The target was an HTH ArsR-type domain-containing protein from Streptomyces: MHAVQEPPDVVFLPVRTTTAPFEDAEVGAMVAMLKTLGGPIRVRLLQTLALQELSVGELTERVGVHYAAVSQSLTRLRAAGLVTARRSGNRLLYRTTNPHLPSLLATVLHLAAHAAPPEPDNLRDHH

The starting binder was a nanobody, numbered here sequentially along its chain: QVQLQESGGGLVQAGGSLRLSCAASGNTISIAVIGWYRQAPGKEREFVAAILINGFAGYADSVKGRFTISRDNAKNTVYLQMNSLKPEDTAVYYCASGNRLYWGQGTQVTVSS

Predicted complex (target, then binder):
Amino acid sequence: MHAVQEPPDVVFLPVRTTTAPFEDAEVGAMVAMLKTLGGPIRVRLLQTLALQELSVGELTERVGVHYAAVSQSLTRLRAAGLVTARRSGNRLLYRTTNPHLPSLLATVLHLAAHAAPPEPDNLRDHH
Amino acid sequence: QVQLQESGGGLVQAGGSLRLSCAASGNTISIAVIGWYRQAPGKEREFVAAILINGFAGYADSVKGRFTISRDNAKNTVYLQMNSLKPEDTAVYYCASGNRLYWGQGTQVTVSS
């Protein structure tokens, strides 16, 4: 099956198979993506949309924030190529189609849940 | 690359319960989200429920409060517990990867009145 699609604004970089340092352009793309993902409303929208297509109204209910904030966040995510919208009757339904997003969200949650606190400095200086 | 196998379908009386299983294999990206969809004869396939690898789940409005999705990551198996079943729930139930590229073959659920 072939999808008709607009070019995304976000450049998909190939998966690296080496430990070579990232190129400057790769670092720039990674930082831009992290900045796009780095909002509480945007994280909640992406988590919700990873499961199901939903309208702005449905997202507002699920996330519990004002319609304008959801709409504004979706505009930013759409410009970054992380969500798309399609018409279904009189509704506009949003979805994420990025195949790496669900794995990324799960990995970030795992890191946040299992981050070790810094060890206390308890060394003794004795003679 | 991804393999999905449903089981647990059958015939059940209205008001009864049934538990579907989806055994999944594949890489972390392909199975990070597993979902259940259903299709009744002459109707379009519709979303039922889906679950992220960390347990975050979502449901279609028509099944909220009656169906529960869960997963056992040690077994790579996703379950759909279906309670308070209605004749309207009669369909072939499919599990699918989150990108909807990979589908199981389906299991029939028939709810008699």

The site lay largely on helices and loops of the target. The binder's CDR1 rested on target H100, P102 and S103, its CDR2 on target Q47, L51 and L109, and its framework residue F47 on target Q52. All structures were computed, as was every judgement of whether a mutation strengthened, weakened or preserved binding; nothing was measured.

The predicted effect of F56L, in CDR2, was to reduce binding. F56 had lain against target Q47 and L51, and the variant could not be placed reliably on the target. Leucine is also hydrophobic, so the broad aromatic face was probably what suited this surface.

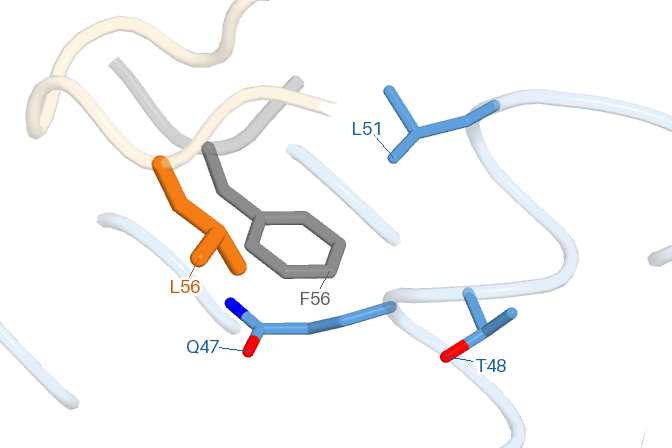
F56L near target Q47, T48 and L51, with old side chains gray, new ones orange and target residues blue. In every panel, a dashed line is a polar contact in that particular model; the description keeps to bonds found in a majority of the models.

Relative to the starting design, I29V/N54D made the modelled interaction stronger, and this variant became the current lead. The binder shifted, and the shorter V29 in CDR1 touched target P99 as well as H100. In CDR2, D54 lay against target L109 as asparagine had. The added proline contact may have helped, but neither mutation was tested alone.

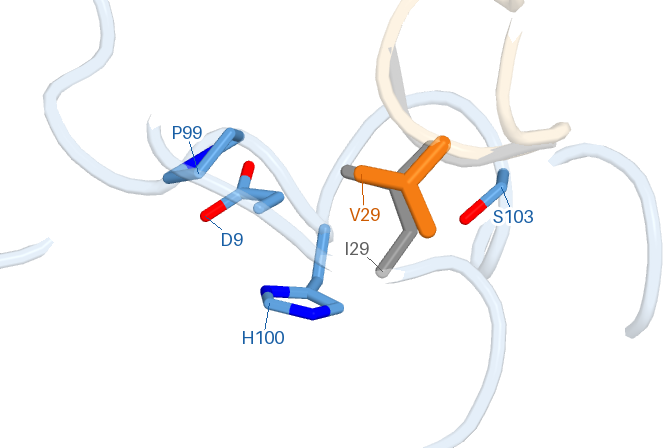
I29V near target P99, H100 and S103, with the old binder laid onto the new pose.

Introducing Y59E in CDR2 gave tighter predicted binding, and it was carried forward. Y59 had made a backbone hydrogen bond to target R62, whereas E59 only grazed target Q52 and R62. In the shifted pose, however, binder F47 reached target L51 and binder D61 formed a salt bridge with target R62, suggesting an indirect benefit.

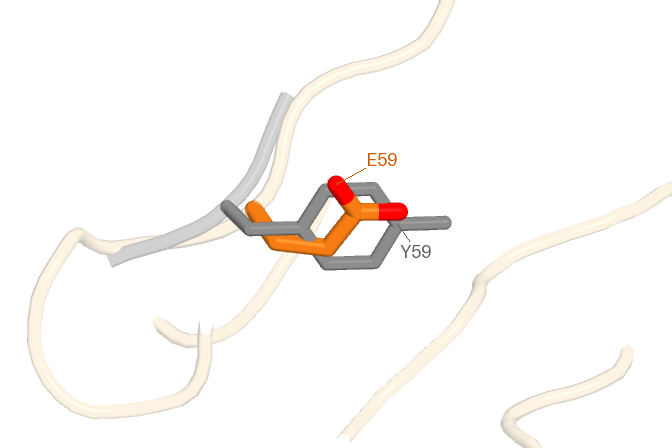
Y59E, with no target residue close enough to be drawn.

The CDR2 pair I51L/I53Y was predicted to reduce binding sharply. The two isoleucines had only brushed target L51 and A106, respectively, yet no dependable pose emerged without them. Such light contacts did not explain the loss; altered branching or the bulky tyrosine may have disturbed the loop.

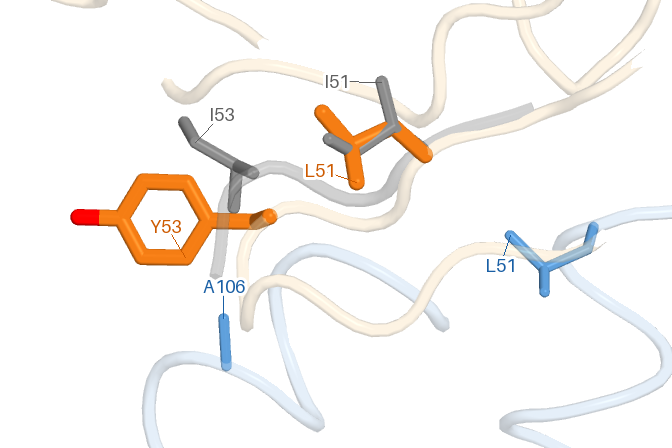
I51L/I53Y laid onto the earlier design's pose, near target L51 and A106.

Compared with the current lead, N99L/R100E in CDR3 made the computed interaction much weaker. N99 had hydrogen-bonded to the backbone of target T96 and rested on P99, while R100 formed a salt bridge with target E53 despite the nearby positive R95. The variant had no reliable pose. A leucine side chain cannot hydrogen-bond and glutamate would repel target E53, so either could have been responsible.

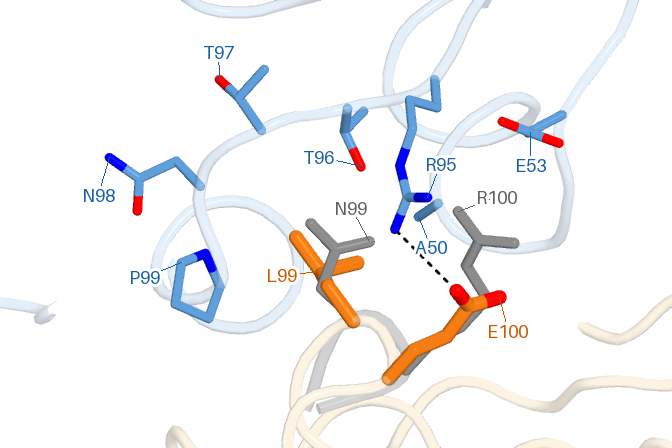
N99L/R100E near target E53, R95, T96 and P99.

With G58N in CDR2, predicted binding became looser. Glycine had grazed target L51; asparagine also brushed Q52 and R62 but gained no firm contact, and binder F47 came away from target L51. A side chain here may have interfered with that neighbouring packing.

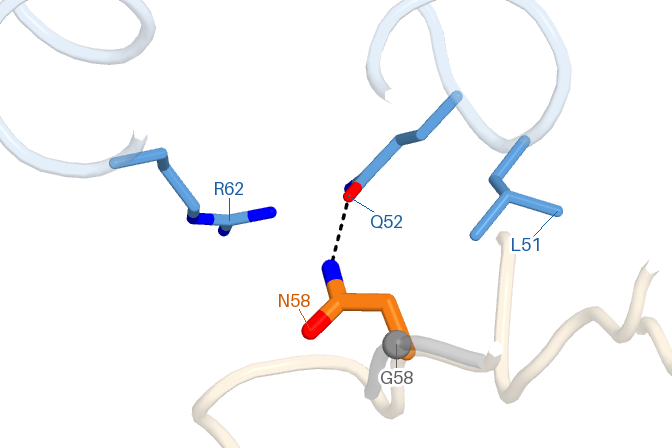
G58N near target L51, Q52 and R62.

The modelled effect of L52F/D54S was to lower binding. Binder L52 had sat against target A50 and L51, but in the shifted pose phenylalanine met target L105 and A106 instead. S54 kept only a marginal contact with target L109. The new ring contacts apparently did not compensate for what the pair gave up.

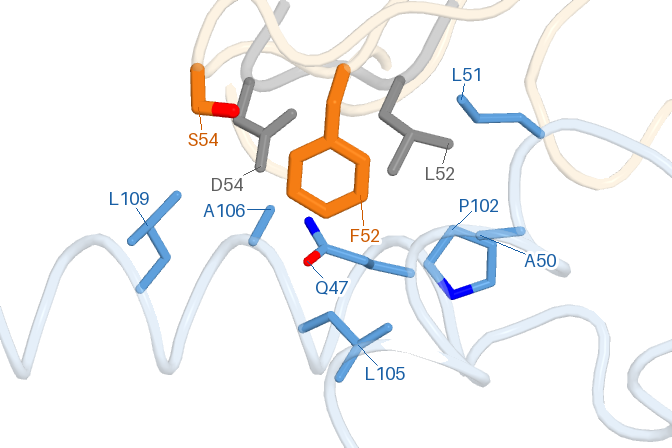
L52F/D54S near target A50, L51, L105, A106 and L109.

Against the current lead, the CDR1 pair A32S/V33L weakened the predicted interaction. S32 stayed on target P102 and S103, and L33 added target A50 to its P102 contact. Elsewhere, binder V29 lost target P99 and binder L52 lost target L51, as though the larger side chains had eased their neighbours off the surface.

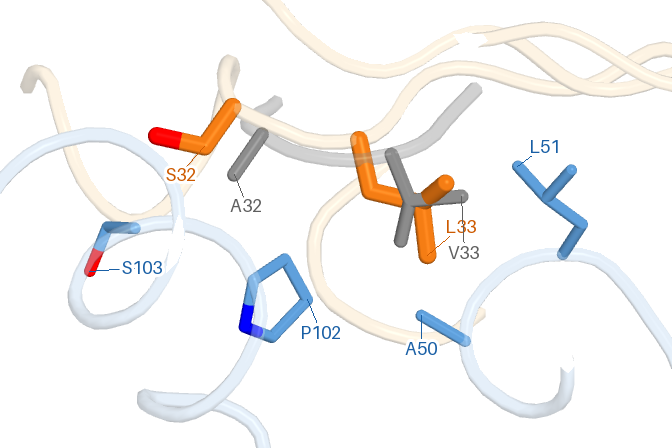
A32S/V33L near target A50, P102 and S103.

Introducing V29N/V33L gave much looser computed binding. The binder moved, and N29 exchanged target P99 and H100 for S103, while L33 remained on target P102. Binder F56 gained target T48, but binder A32 and L52 lost target P102 and L51, respectively, and binder D61 approached the like-charged target E58. Both leucine-33 variants had thus lost the contact between L52 and target L51, hinting at crowding.

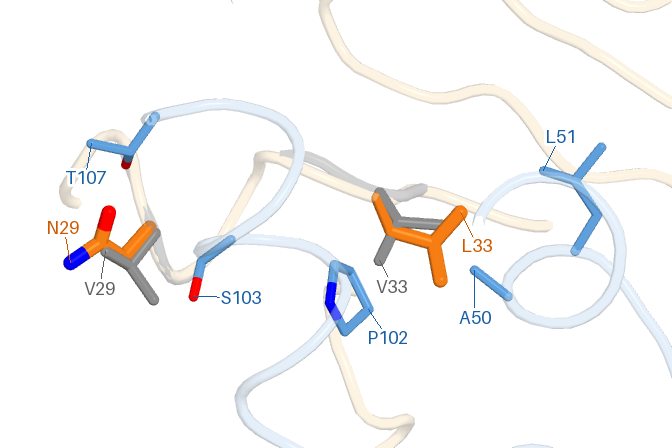
V29N/V33L near target P102 and S103, with the old binder laid onto the new pose.

A50W, in CDR2, was predicted to reduce binding severely. The alanine methyl had lain directly against target L51, and with tryptophan no convincing complex was found. There was probably no room for so large a side chain.

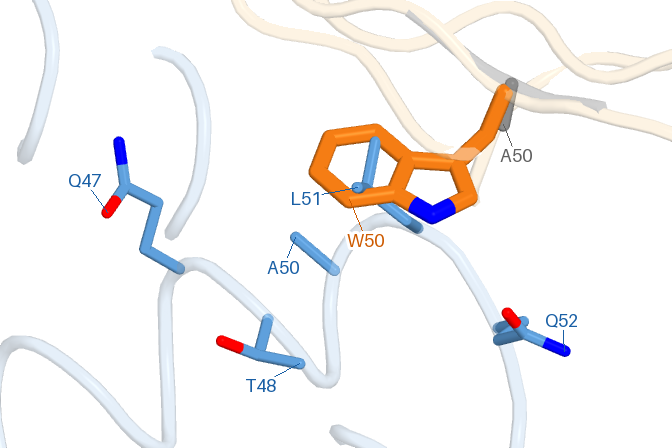
A50W laid onto the earlier design's pose, near target Q47, L51 and Q52.

Relative to the current lead, S30L/I34M in CDR1 strengthened the modelled interaction, and both mutations were kept. Serine had merely brushed target F12, whereas L30 settled on target P99, a suitably nonpolar partner. Neither residue at position 34 touched the target consistently. As the pose shifted, binder N99 gained a hydrogen bond to target T96, while V29 left target P99 and D61 lost its salt bridge to target R62. The new leucine contact was a plausible but unisolated cause.

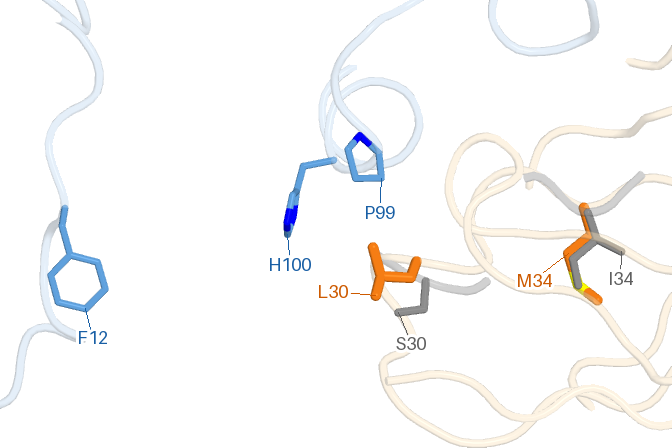
S30L/I34M near target F12, P99 and H100.

With L52V/D54I, predicted binding became far looser. Binder L52 had rested on target L51 and D54 on target L109, and the variant yielded no trustworthy pose. Valine may have been too short, or two β-branched residues may have strained CDR2.

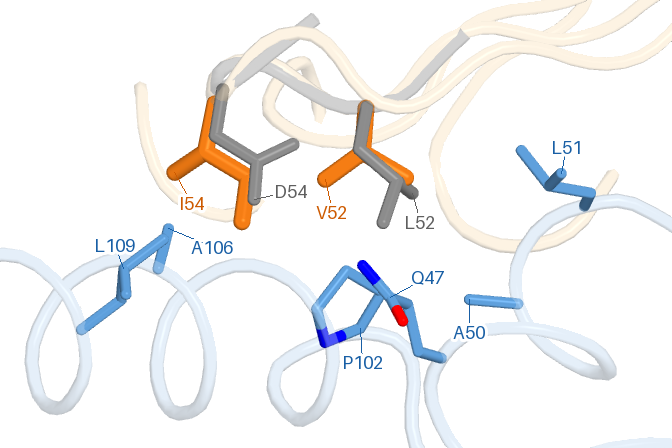
L52V/D54I laid onto the earlier design's pose, near target L51 and L109.

The computed effect of V33A/G98L was a large drop in binding. A33 kept target P102. In CDR3, where glycine had grazed target P99, L98 pressed on target A50, P99 and P102. Binder L52 gained target A50, but binder D54 lost target L109 and binder N99 lost target P99. The leucine may have wedged into space needed for a close fit.

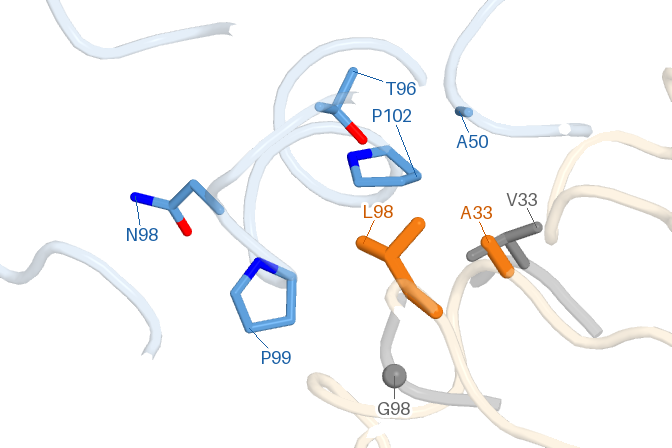
V33A/G98L near target A50, P99 and P102.

Compared with the current lead, V29S left the predicted interaction about as strong, and it was not adopted. Valine's packing on target H100 and S103 gave way to a hydrogen bond with H100. Binder L30 also reached target H100, and binder N99 bonded to the backbone of target T97. These gains appeared to balance the lost packing.

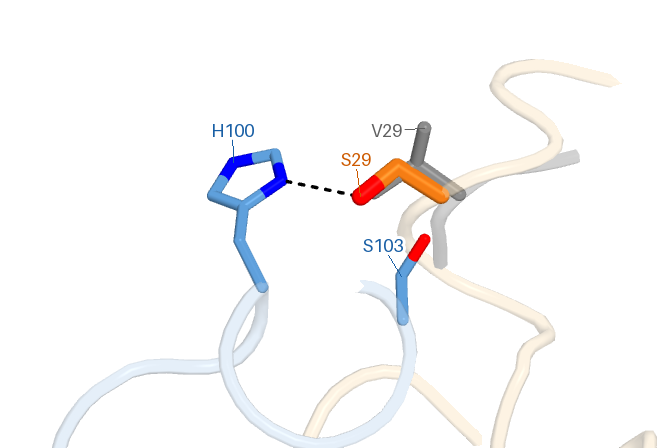
V29S near target H100 and S103.

Introducing I31L/V33A gave tighter modelled binding, and this variant became the current lead. Position 31 had no persistent target contact before or after, and A33 stayed on target P102. Binder L52 gained target A50, R100 formed a salt bridge with target E53, and L101 met target F12, although D54 lost target L109 and N99 lost a hydrogen bond to target T96. Alanine 33 was evidently acceptable here, which pointed to G98L as the likelier cause of the earlier drop.

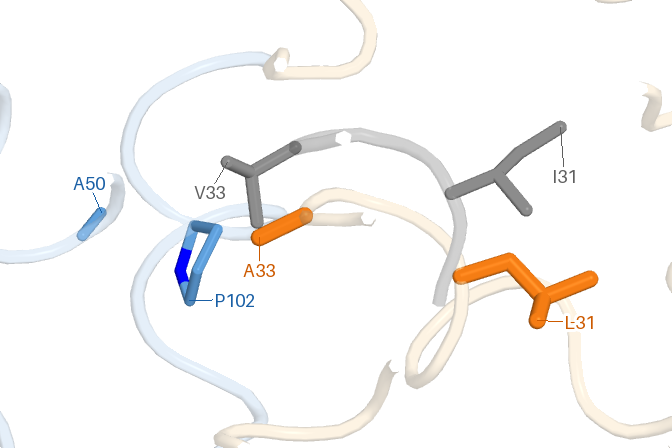
I31L/V33A near target A50 and P102.

The CDR3 pair R100K/Y102E was predicted to reduce binding. R100 had both packed against and formed a salt bridge with target E53, which lysine only skimmed. E102 lost tyrosine's light touch on target F12, and binder L101 left F12 too. Positive charge alone apparently did not preserve the salt bridge, though the two mutations were not separated.

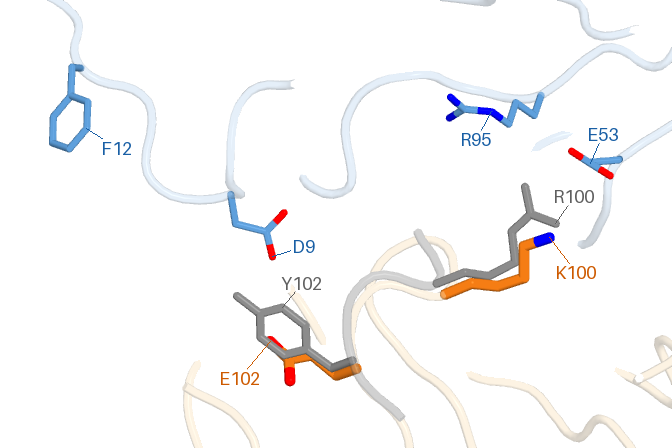
R100K/Y102E near target F12, E53 and R95.

The best design combined I29V, S30L, I31L, V33A, I34M, N54D and Y59E, and was predicted to bind far better than the start, with a confidently modelled interface: QVQLQESGGGLVQAGGSLRLSCAASGNTVLLAAMGWYRQAPGKEREFVAAILIDGFAGEADSVKGRFTISRDNAKNTVYLQMNSLKPEDTAVYYCASGNRLYWGQGTQVTVSS

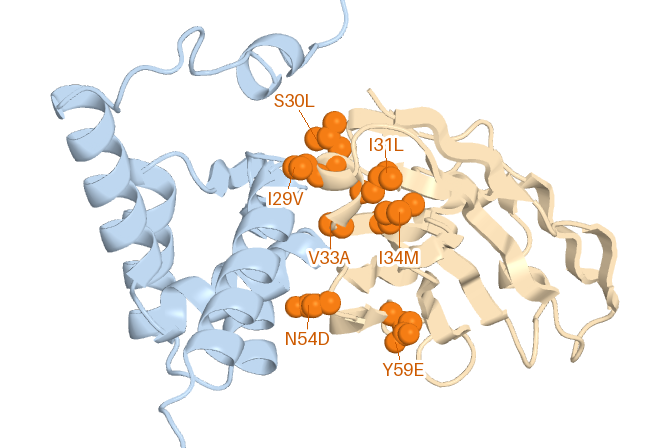
The final complex, with the target pale blue, the binder pale orange and side chains that differ from the start as orange spheres.

Overall, the predictions favored a close, largely nonpolar fit on two patches of the target. Around target Q47, A50 and L51, they favored an aromatic residue at binder position 56, a small one at 50 and leucine at 52, with F47 alongside on target Q52. Over target P99 to S103, they favored alanines at binder positions 32 and 33, leucine at 30, and either valine or hydrogen-bonding serine at 29. In CDR3, the preferred arrangement had N99 bonding to the backbone of target T96 and T97, R100 pairing with target E53, and L101 covering target E6, P8 and F12. Glutamate was favored over tyrosine at binder position 59, despite little direct contact.

The predictions argued against shrinking binder F56, adding bulk at A50 or G58 and, less certainly because the mutations came in pairs, enlarging positions 33 or 98 or replacing I51, L52, I53, N99 or R100. Extra contacts at one position tended not to pay when they cost neighbouring residues their hold on target L51 or P99.